# Variants of an antibody Fv against a halobacterial output domain

## The sequences and the site

The target is a halobacterial output domain-containing protein from Halobacteria, possibly a single domain of it: MAPSTPRDSDTSPDLLVDIVETLETHGLPSDSYQLHDAVDVEALERLLVSSAGDVEVRFTVEGIQLVVTQDGVDVLLDEPAGSPDH

The starting binder is an antibody Fv: VH: QVQLVQSGAEVKKPGASVKVSCKASGYFYTRAIINWVRQATGQGLEWMGWIILYDGSTGYAQKFQGRVTMTRNTSISTAYMELSSLRSEDTAVYYCARIRPYPPRGGMTYWGQGTTVTVSS VL: QSVLTQPPSVSAAPGQKVTISCSGSSSIIGGNNISWYQQLPGTAPKLLIYDNNKRASGIPDRFSGSKSGTSATLGITGLQTGDEADYYCGTADRSDGIVWVFGGGTKLTVL

A model of the two together, with the target as the first chain:
């Protein structure tokens, strides 16, 4: 049985990675958008790190509505990115 | 809204194994960690280990190394803790708990309701 | 070796103030961030204080935390009968890779 490797639970979260991975999970590859067009991730991360009160920020990337809080990243709407109209 | 919902109470004989589940709902972050903590009747909280839901990485308390296995099923957002070779001393309430990623250096903010495991002959 | 020591019990009358101590080495107390948990009878623990002195969401300001040297302290003012519970300090002990350690717990009785 291989030994468990300790994990560093002290590390700062990486909000950019969390957003990108969430979008990927919902069918939006990282090379198909420019995240800086939708949100200033560094400013948002500073807000989450420094705020004593609860924070919720919502923004949209290519039809996918994201919500970001001190708990992480989620998709706000039940529906995936909308079907394109022809 | 983050919630942790655990499986129901278990009664086991010495030498058996038990597997407790913890279904997590809510926000994603890369280092999303479920901690497992147990509490024997009239005793304090005892940390058992952690699992990262995204990649399944684990770290176990030395006391449980070799008897505990933590796994997950990401498609249903569920973590599992399995404890083998049960003894009467393993009779306890088993909790899952999650730390908020922001702000850093948080405590265990979210706790499951607990799962009572009774080991008796 | 990391150990957090709490008194086994404390008591006071309704309306009074109590403090609950959490003692340890200078490395575990001074080098780490202390959190405090309330466990009402028959319930899961609930986070009260994190990062030594910050209240968790929804926790009234009569709960407070502090840390100095080799000791952390939970303060509760305006005691109510509903505060009768077990109280635990806890921390992520970074000296052995990241593991969690809890104090032995303190039973608060409100007389």
């Amino acid at each position: 049985m291989a030994p468990s490797t300790p994990r560093d639970s002290d590390t700062s979260p990486d909000l950019l990675v969390d957003i990108v991975e969430t979008l990927e999970t919902h069918g939006l590859p990282s090379d198909s958008y420019q995240l800086h067009d939708a949100v200033d991730v560094e400013a948002l991360e500073r807000l989450l790190v420094s705020s004593a009160g609860d924070v919720e920020v919502r923004f949209t990337v290519e039809g996918i509505q994201l919500v970001v809080t001190q708990d992480g990243v989620d998709v706000l709407l039940d529906e995936p990115a909308g079907s394109p109209d022809h | 809204q983050v919630q942790l919902v655990q499986s129901g109470a278990e009664v086991k004989k010495p030498g058996a194994s038990v597997k407790v589940s913890c279904k997590a709902s809510g926000y994603f972050y890369t280092r999303a960690i479920i901690n497992w903590v147990r509490q024997a009747t009239g005793q304090g909280l005892e940390w058992m280990g952690w699992i990262i839901l995204y990649d399944g990485s684990t770290g176990y308390a030395q006391k449980f190394q070799g008897r505990v296995t933590m796994t997950r099923n990401t498609s249903i957002s569920t973590a599992y803790m399995e404890l083998s070779s049960l003894r009467s001393e393993d009779t306890a309430v088993y909790y899952c708990a999650r730390i908020r990623p922001y702000p850093p250096r948080g405590g265990m903010t979210y706790w499951g309701q607990g799962t009572t495991v009774t080991v008796s002959s | 070796q990391s150990v957090l020591t709490q008194p086994p019990s404390v008591s006071a009358a309704p309306g009074q103030k109590v403090t609950i101590s959490c003692s340890g080495s200078s490395s575990i107390i001074g080098g780490n961030n202390i959190s405090w948990y309330q466990q009402l009878p028959g319930t899961a623990p609930k986070l009260l204080i994190y990062d030594n002195n910050k209240r968790a969401s929804g926790i009234p300001d009569r709960f407070s935390g502090s840390k100095s040297g080799t000791s952390a302290t939970l303060g509760i003012t305006g005691l109510q009968t509903g505060d009768e519970a077990d109280y635990y300090c806890g921390t992520a002990d970074r000296s052995d890779g990241i593991v969690w350690v809890f104090g032995g717990g303190t039973k608060l009785t409100v007389l």

All structures and binding outcomes described here are computational predictions, and none comes from an assay. Numbering is sequential along each chain and follows no antibody scheme. Binder residues are marked heavy-chain or light-chain; unmarked residues belong to the target.

The site combines acidic side chains with hydrophobic patches. In the starting model, heavy-chain R98, R100, P101 and Y110 of CDR-H3 gather around D71 in a target loop, while heavy-chain Y102, P103 and P104 reach the helical residues L48 and V49. In CDR-H1, heavy-chain Y27 lies against V67, T69 and D74.

## The aromatic residues of CDR-H1 and CDR-H3

The first design, heavy-chain Y29D with Y102L, is predicted to bind more loosely than the start. Heavy-chain Y29 originally rests on D71 and G72, and heavy-chain Y102 on P13, L48 and Q70. The mutant cannot be placed reliably, so lost packing and repulsion between the new aspartate and D71 are only inferences.

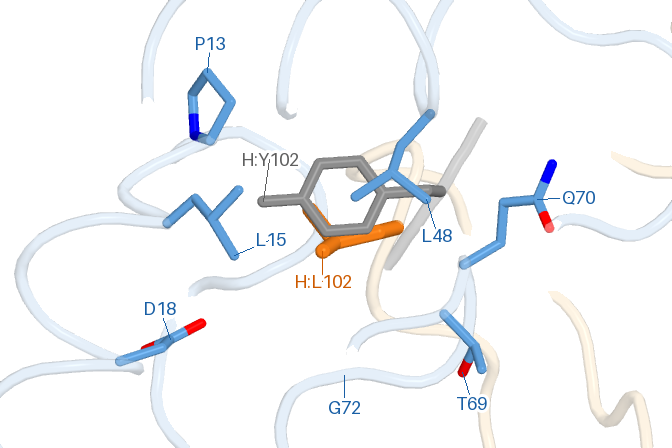
Heavy-chain Y102L near P13, L48 and Q70, with the old side chain gray, the new one orange and target residues blue. In every panel, a dashed line is a polar contact in that particular model; the text counts only contacts that most of the models share.

Heavy-chain F28N with Y29S is expected to benefit binding. The phenylalanine only grazes V73, whereas the asparagine forms a backbone-to-backbone hydrogen bond with this strand residue. The serine trades the tyrosine's packing for a hydrogen bond to D18. Heavy-chain Y102 also gains G72, while heavy-chain P104 loses V49. Smaller polar residues may let CDR-H1 settle against the strand, although neither mutation is tested alone. Both are carried forward in the new running best.

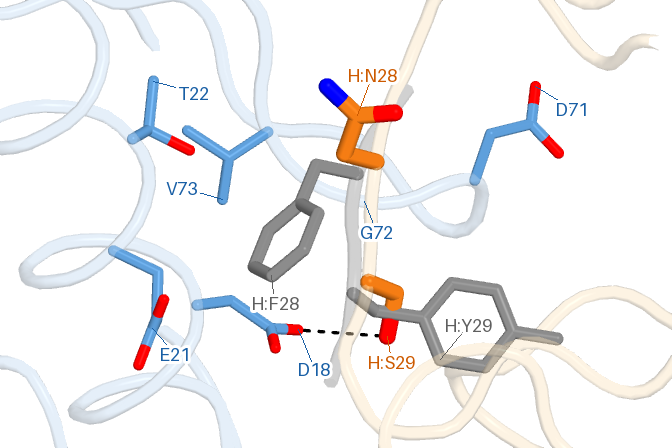
Heavy-chain F28N and Y29S near D18, D71, G72 and V73.

## CDR-H3 and the loop around D71

Heavy-chain Y102L with light-chain G97D is predicted to weaken binding greatly. In the running best, the tyrosine contacts L15, E45, L48, Q70 and G72, and hydrogen-bonds to D18 and the backbones of L15 and Q70. The CDR-L3 glycine has no stable contact. No dependable pose emerges, perhaps because leucine lacks both ring and hydroxyl, though added negative charge may also suit this acidic target poorly.

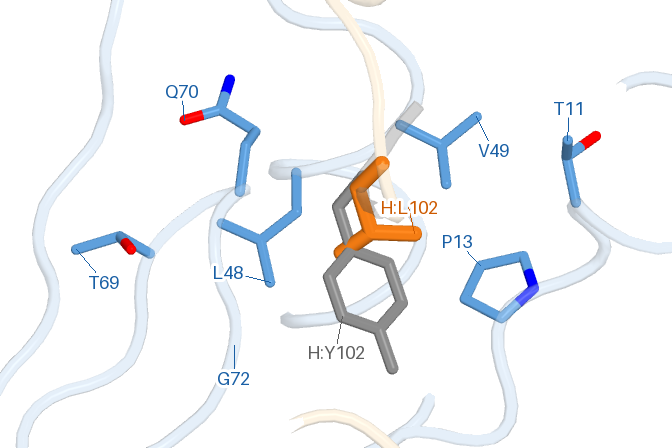
Heavy-chain Y102L beside L48, V49, Q70 and G72.

Heavy-chain S29N with P101Y amounts to a large computed loss for binding. It replaces the serine bonded to D18 and the proline resting on D71, and the resulting complex is uncertain. A bulky tyrosine may crowd the target loop, but its effect cannot be separated from the asparagine's.

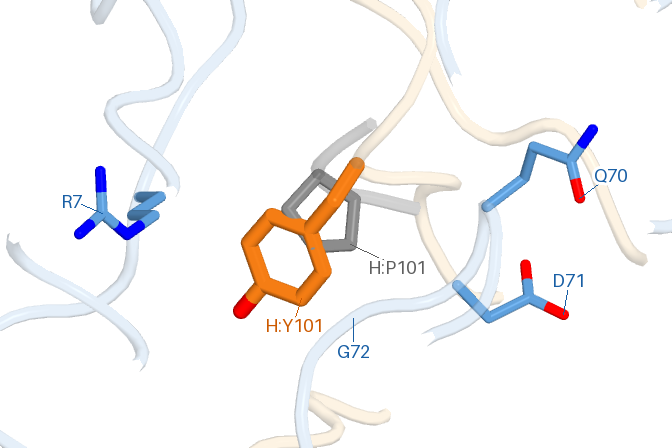
Heavy-chain P101Y beside Q70, D71 and G72.

For heavy-chain Y102Q with Y110F, the prediction is a severe impairment. Glutamine removes the extensively packed ring, and phenylalanine lacks the hydroxyl that presumably bonds heavy-chain Y110 to D71. Either loss could matter, and the model is too uncertain to show new contacts.

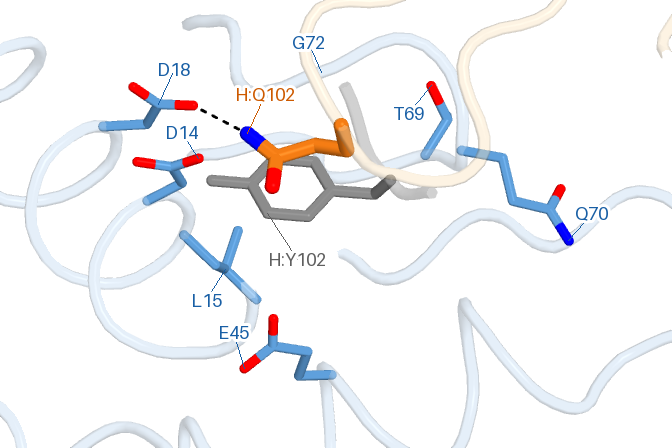
Heavy-chain Y102Q among L15, D18, E45 and Q70.

The modelled effect of heavy-chain Y54T with P101N is roughly neutral, and the running best is retained. In CDR-H2, threonine gives up the tyrosine's contact with E21. The asparagine keeps the proline's packing against D71 and adds a main-chain hydrogen bond with Q70, plausibly through the amide hydrogen that proline lacks. The binder shifts, and heavy-chain Y27 loses D71, G72 and V73, so gains and losses may cancel.

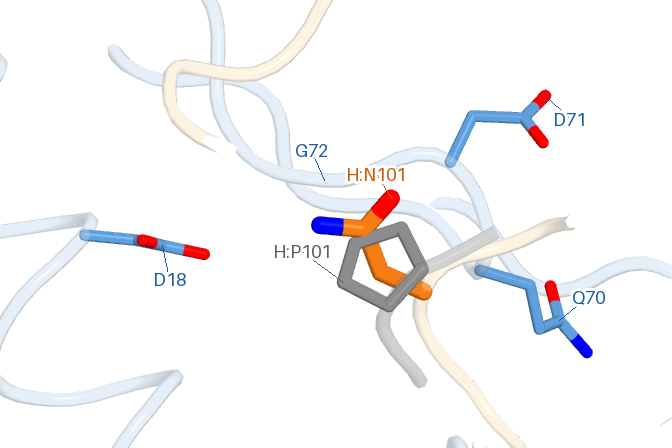
Heavy-chain P101N near Q70, D71 and G72.

## The target strands and the loop around D54

With heavy-chain Y27N and R100V, binding is predicted to be far looser than in the running best. The tyrosine spans V67, T69 and D71 through D74, while the arginine forms salt bridges with D54 and D71. The mutant has no trustworthy placement, but asparagine probably covers less surface, and valine cannot pair with either acid.

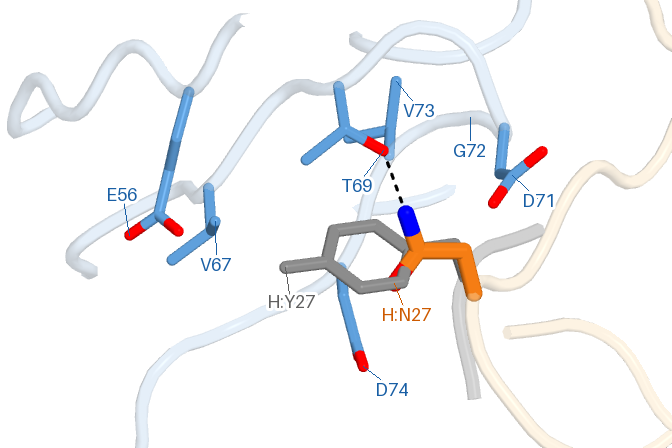
Heavy-chain Y27N near V67, T69, D71 and D74.

Heavy-chain P103R with light-chain G97Q is expected to be highly beneficial for binding. Where proline rests on V49, arginine forms a salt bridge with D54 and hydrogen bonds to the backbones of S51 and A52. The pose adjusts, heavy-chain R31 gains a salt bridge with E45, and heavy-chain P104 regains V49. The glutamine, like the glycine before it, makes no persistent contact. A long, positive hydrogen-bond donor suits this acidic loop, making arginine the likelier contributor, though no design isolates it. Both mutations join the running best.

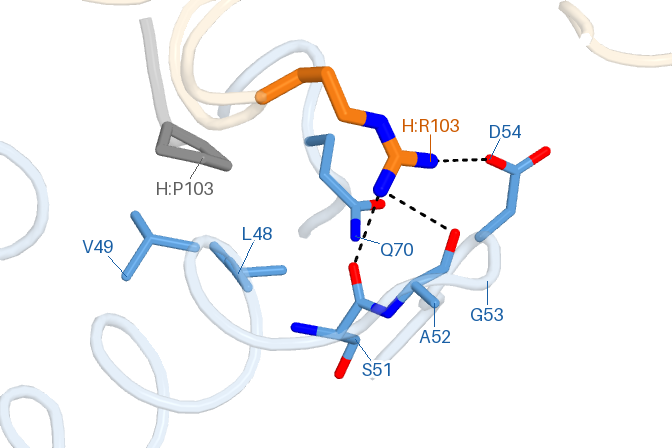
Heavy-chain P103R with V49, S51, A52 and D54.

Heavy-chain Y27N with T30Y sharply weakens predicted binding. The asparagine only brushes V73 and D74, in place of the tyrosine's broad coverage. Heavy-chain Y30 keeps the threonine's backbone hydrogen bond to D18 and reaches E21, but loses the side-chain bond to D18 and the packing against V17. As the binder moves, heavy-chain R31 parts from E45 and heavy-chain Y102 from V49, suggesting a cost spread across both loops.

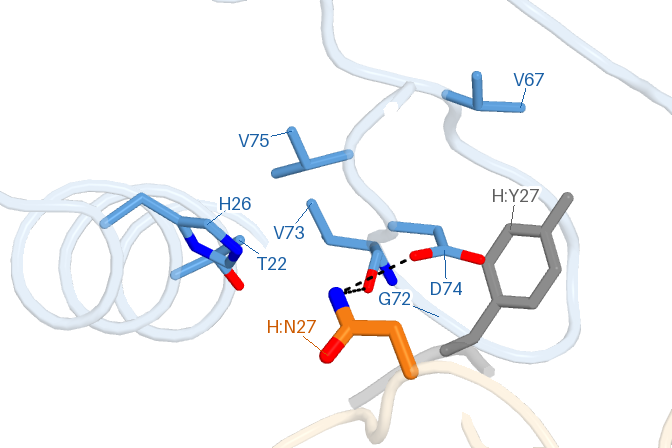
Heavy-chain Y27N beside V67, G72, V73 and D74.

Heavy-chain R103H with Y110K registers as a large predicted loss. Histidine lies against V49 without the arginine's bonds to S51, A52 and D54. Lysine pairs with D54 but gives up the tyrosine's hydrogen bond and packing at D71. In the altered pose, heavy-chain R31 gains salt bridges with D18 and E21, while heavy-chain Y27 loses D71, G72 and V73. New charge pairs apparently do not compensate for the contacts surrendered.

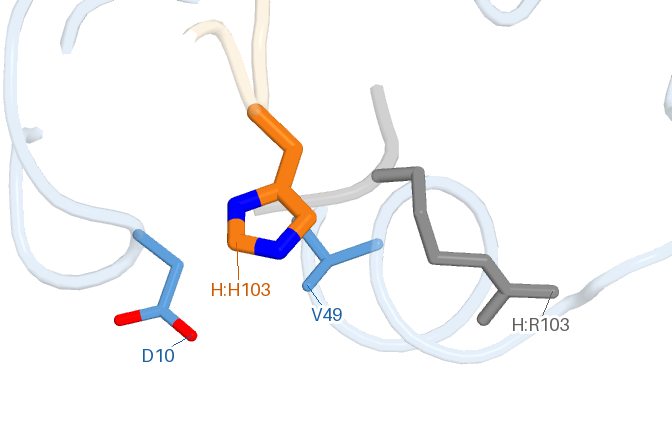
Heavy-chain R103H with D10 and V49, the old binder superimposed on the new pose.

## Heavy-chain loops across the helices and strands

For heavy-chain N28S with R31Y, the model indicates a probable major impairment. Serine loses the backbone bond to V73, and tyrosine merely skims D14, where arginine forms salt bridges with D14 and E45. The binder repositions, costing heavy-chain T30 its V17 contact and a bond to D18, and heavy-chain Y102 its E45 contact. Removing a positive charge from these acidic helices plausibly contributes.

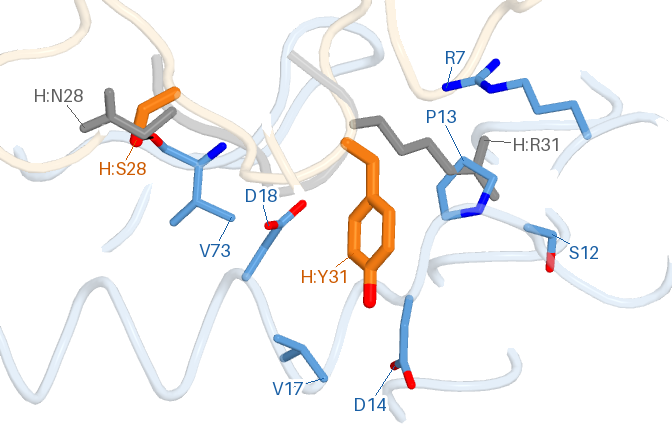
Heavy-chain N28S and R31Y near D14, V17, D18 and V73.

The computed effect of heavy-chain N28A with Y102F is strongly unfavorable. Phenylalanine preserves the ring but lacks the hydroxyl that probably bonds to L15 and D18. The ring alone may therefore be insufficient, but alanine also replaces the residue paired with V73, and the mutant's placement is unresolved.

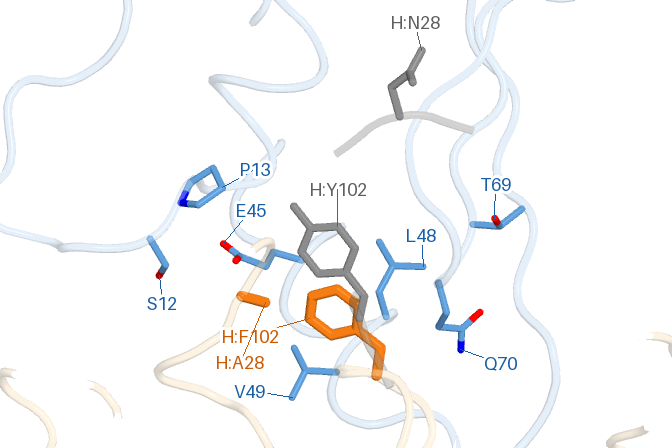
Heavy-chain N28A and Y102F with E45, L48, V49 and Q70.

Heavy-chain N28R with Y102L gives a design predicted to bind far more loosely than the running best. Leucine is unlikely to reproduce the tyrosine's combination of packing and hydrogen bonds, and arginine may disturb the pairing with V73. Without a reliable pose, neither explanation can be checked.

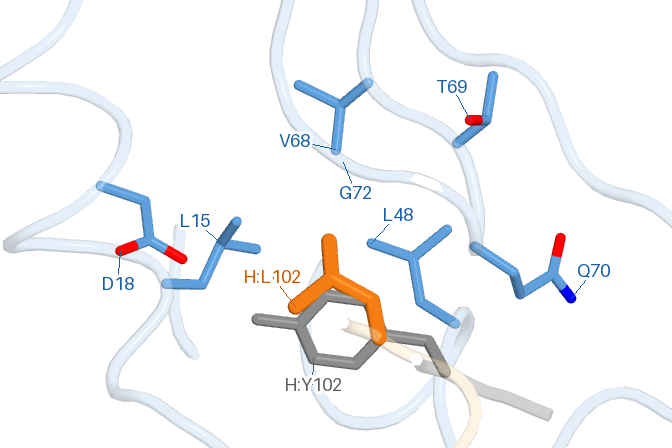
Heavy-chain Y102L among L15, D18, L48 and Q70.

Heavy-chain G26F with Y27L is expected to be detrimental to binding. Phenylalanine, like glycine, makes only glancing contact with D74. Leucine retains D71 and D74 but leaves V67, T69, G72 and V73. With the accompanying shift, heavy-chain R103 gains a bond to the G53 backbone and heavy-chain R31 loses its salt bridge with D14. A branched side chain seems to cover this surface less well than a flat ring.

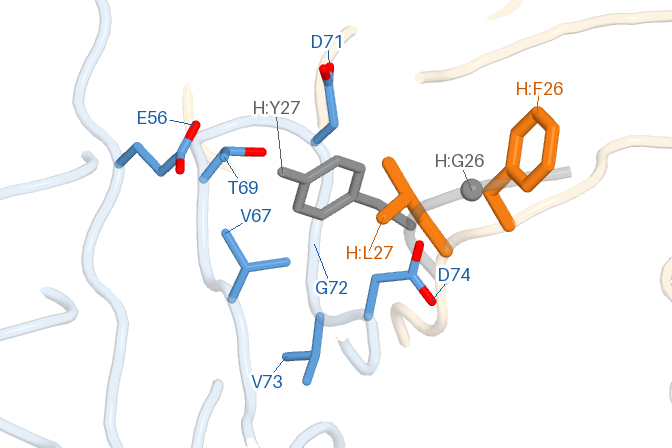
Heavy-chain G26F and Y27L near V67, T69, D71 and D74.

Heavy-chain N28M with Y102L greatly weakens modelled binding. The mutations replace the asparagine bonded to V73 and the tyrosine lying between the helices and Q70, and the new contacts cannot be assigned with confidence. Every design with this leucine fares worse whatever accompanies it, which implicates the loss of the tyrosine without isolating it.

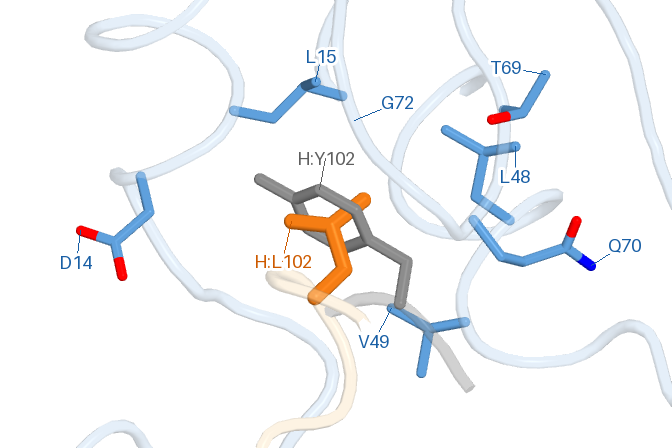
Heavy-chain Y102L near L15, L48, V49 and Q70.

## The interface as a whole

The best design overall carries heavy-chain F28N, Y29S and P103R with light-chain G97Q, and is predicted to bind far better than the start, with a confidently modelled interface.

Its sequence is: VH: QVQLVQSGAEVKKPGASVKVSCKASGYNSTRAIINWVRQATGQGLEWMGWIILYDGSTGYAQKFQGRVTMTRNTSISTAYMELSSLRSEDTAVYYCARIRPYRPRGGMTYWGQGTTVTVSS VL: QSVLTQPPSVSAAPGQKVTISCSGSSSIIGGNNISWYQQLPGTAPKLLIYDNNKRASGIPDRFSGSKSGTSATLGITGLQTGDEADYYCGTADRSDQIVWVFGGGTKLTVL

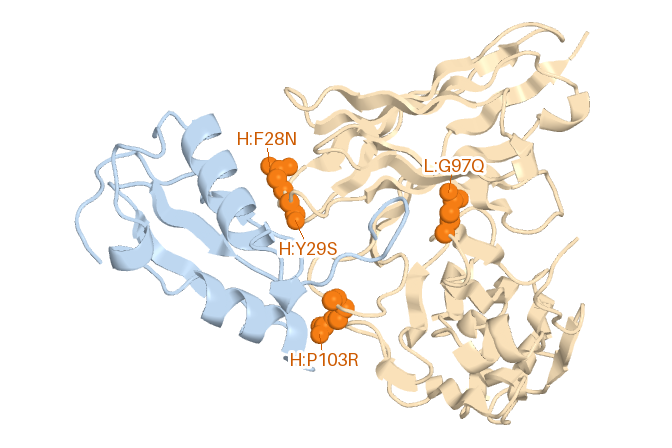
The final complex, with the target pale blue, the binder pale orange and side chains that differ from the start as orange spheres.

The predictions favor an interface carried by CDR-H1 and CDR-H3, although paired mutations leave each position's share uncertain. Tyrosine is preferred at heavy-chain 27, across the strands; at heavy-chain 102, between the helices and Q70; and at heavy-chain 110, against D71. Arginines at heavy-chain 31, 100 and 103 complement the acids D14, E45, D54 and D71. Compact polar residues suit heavy-chain 28 to 30, with asparagine pairing with the V73 backbone and serine and threonine bonding to D18.

The same predictions argue against replacing these tyrosines or arginines, or placing bulky aromatics at heavy-chain 28 to 30 or 101. They favor broad aromatic packing combined with well-placed positive charges and hydrogen bonds to the target's exposed backbone.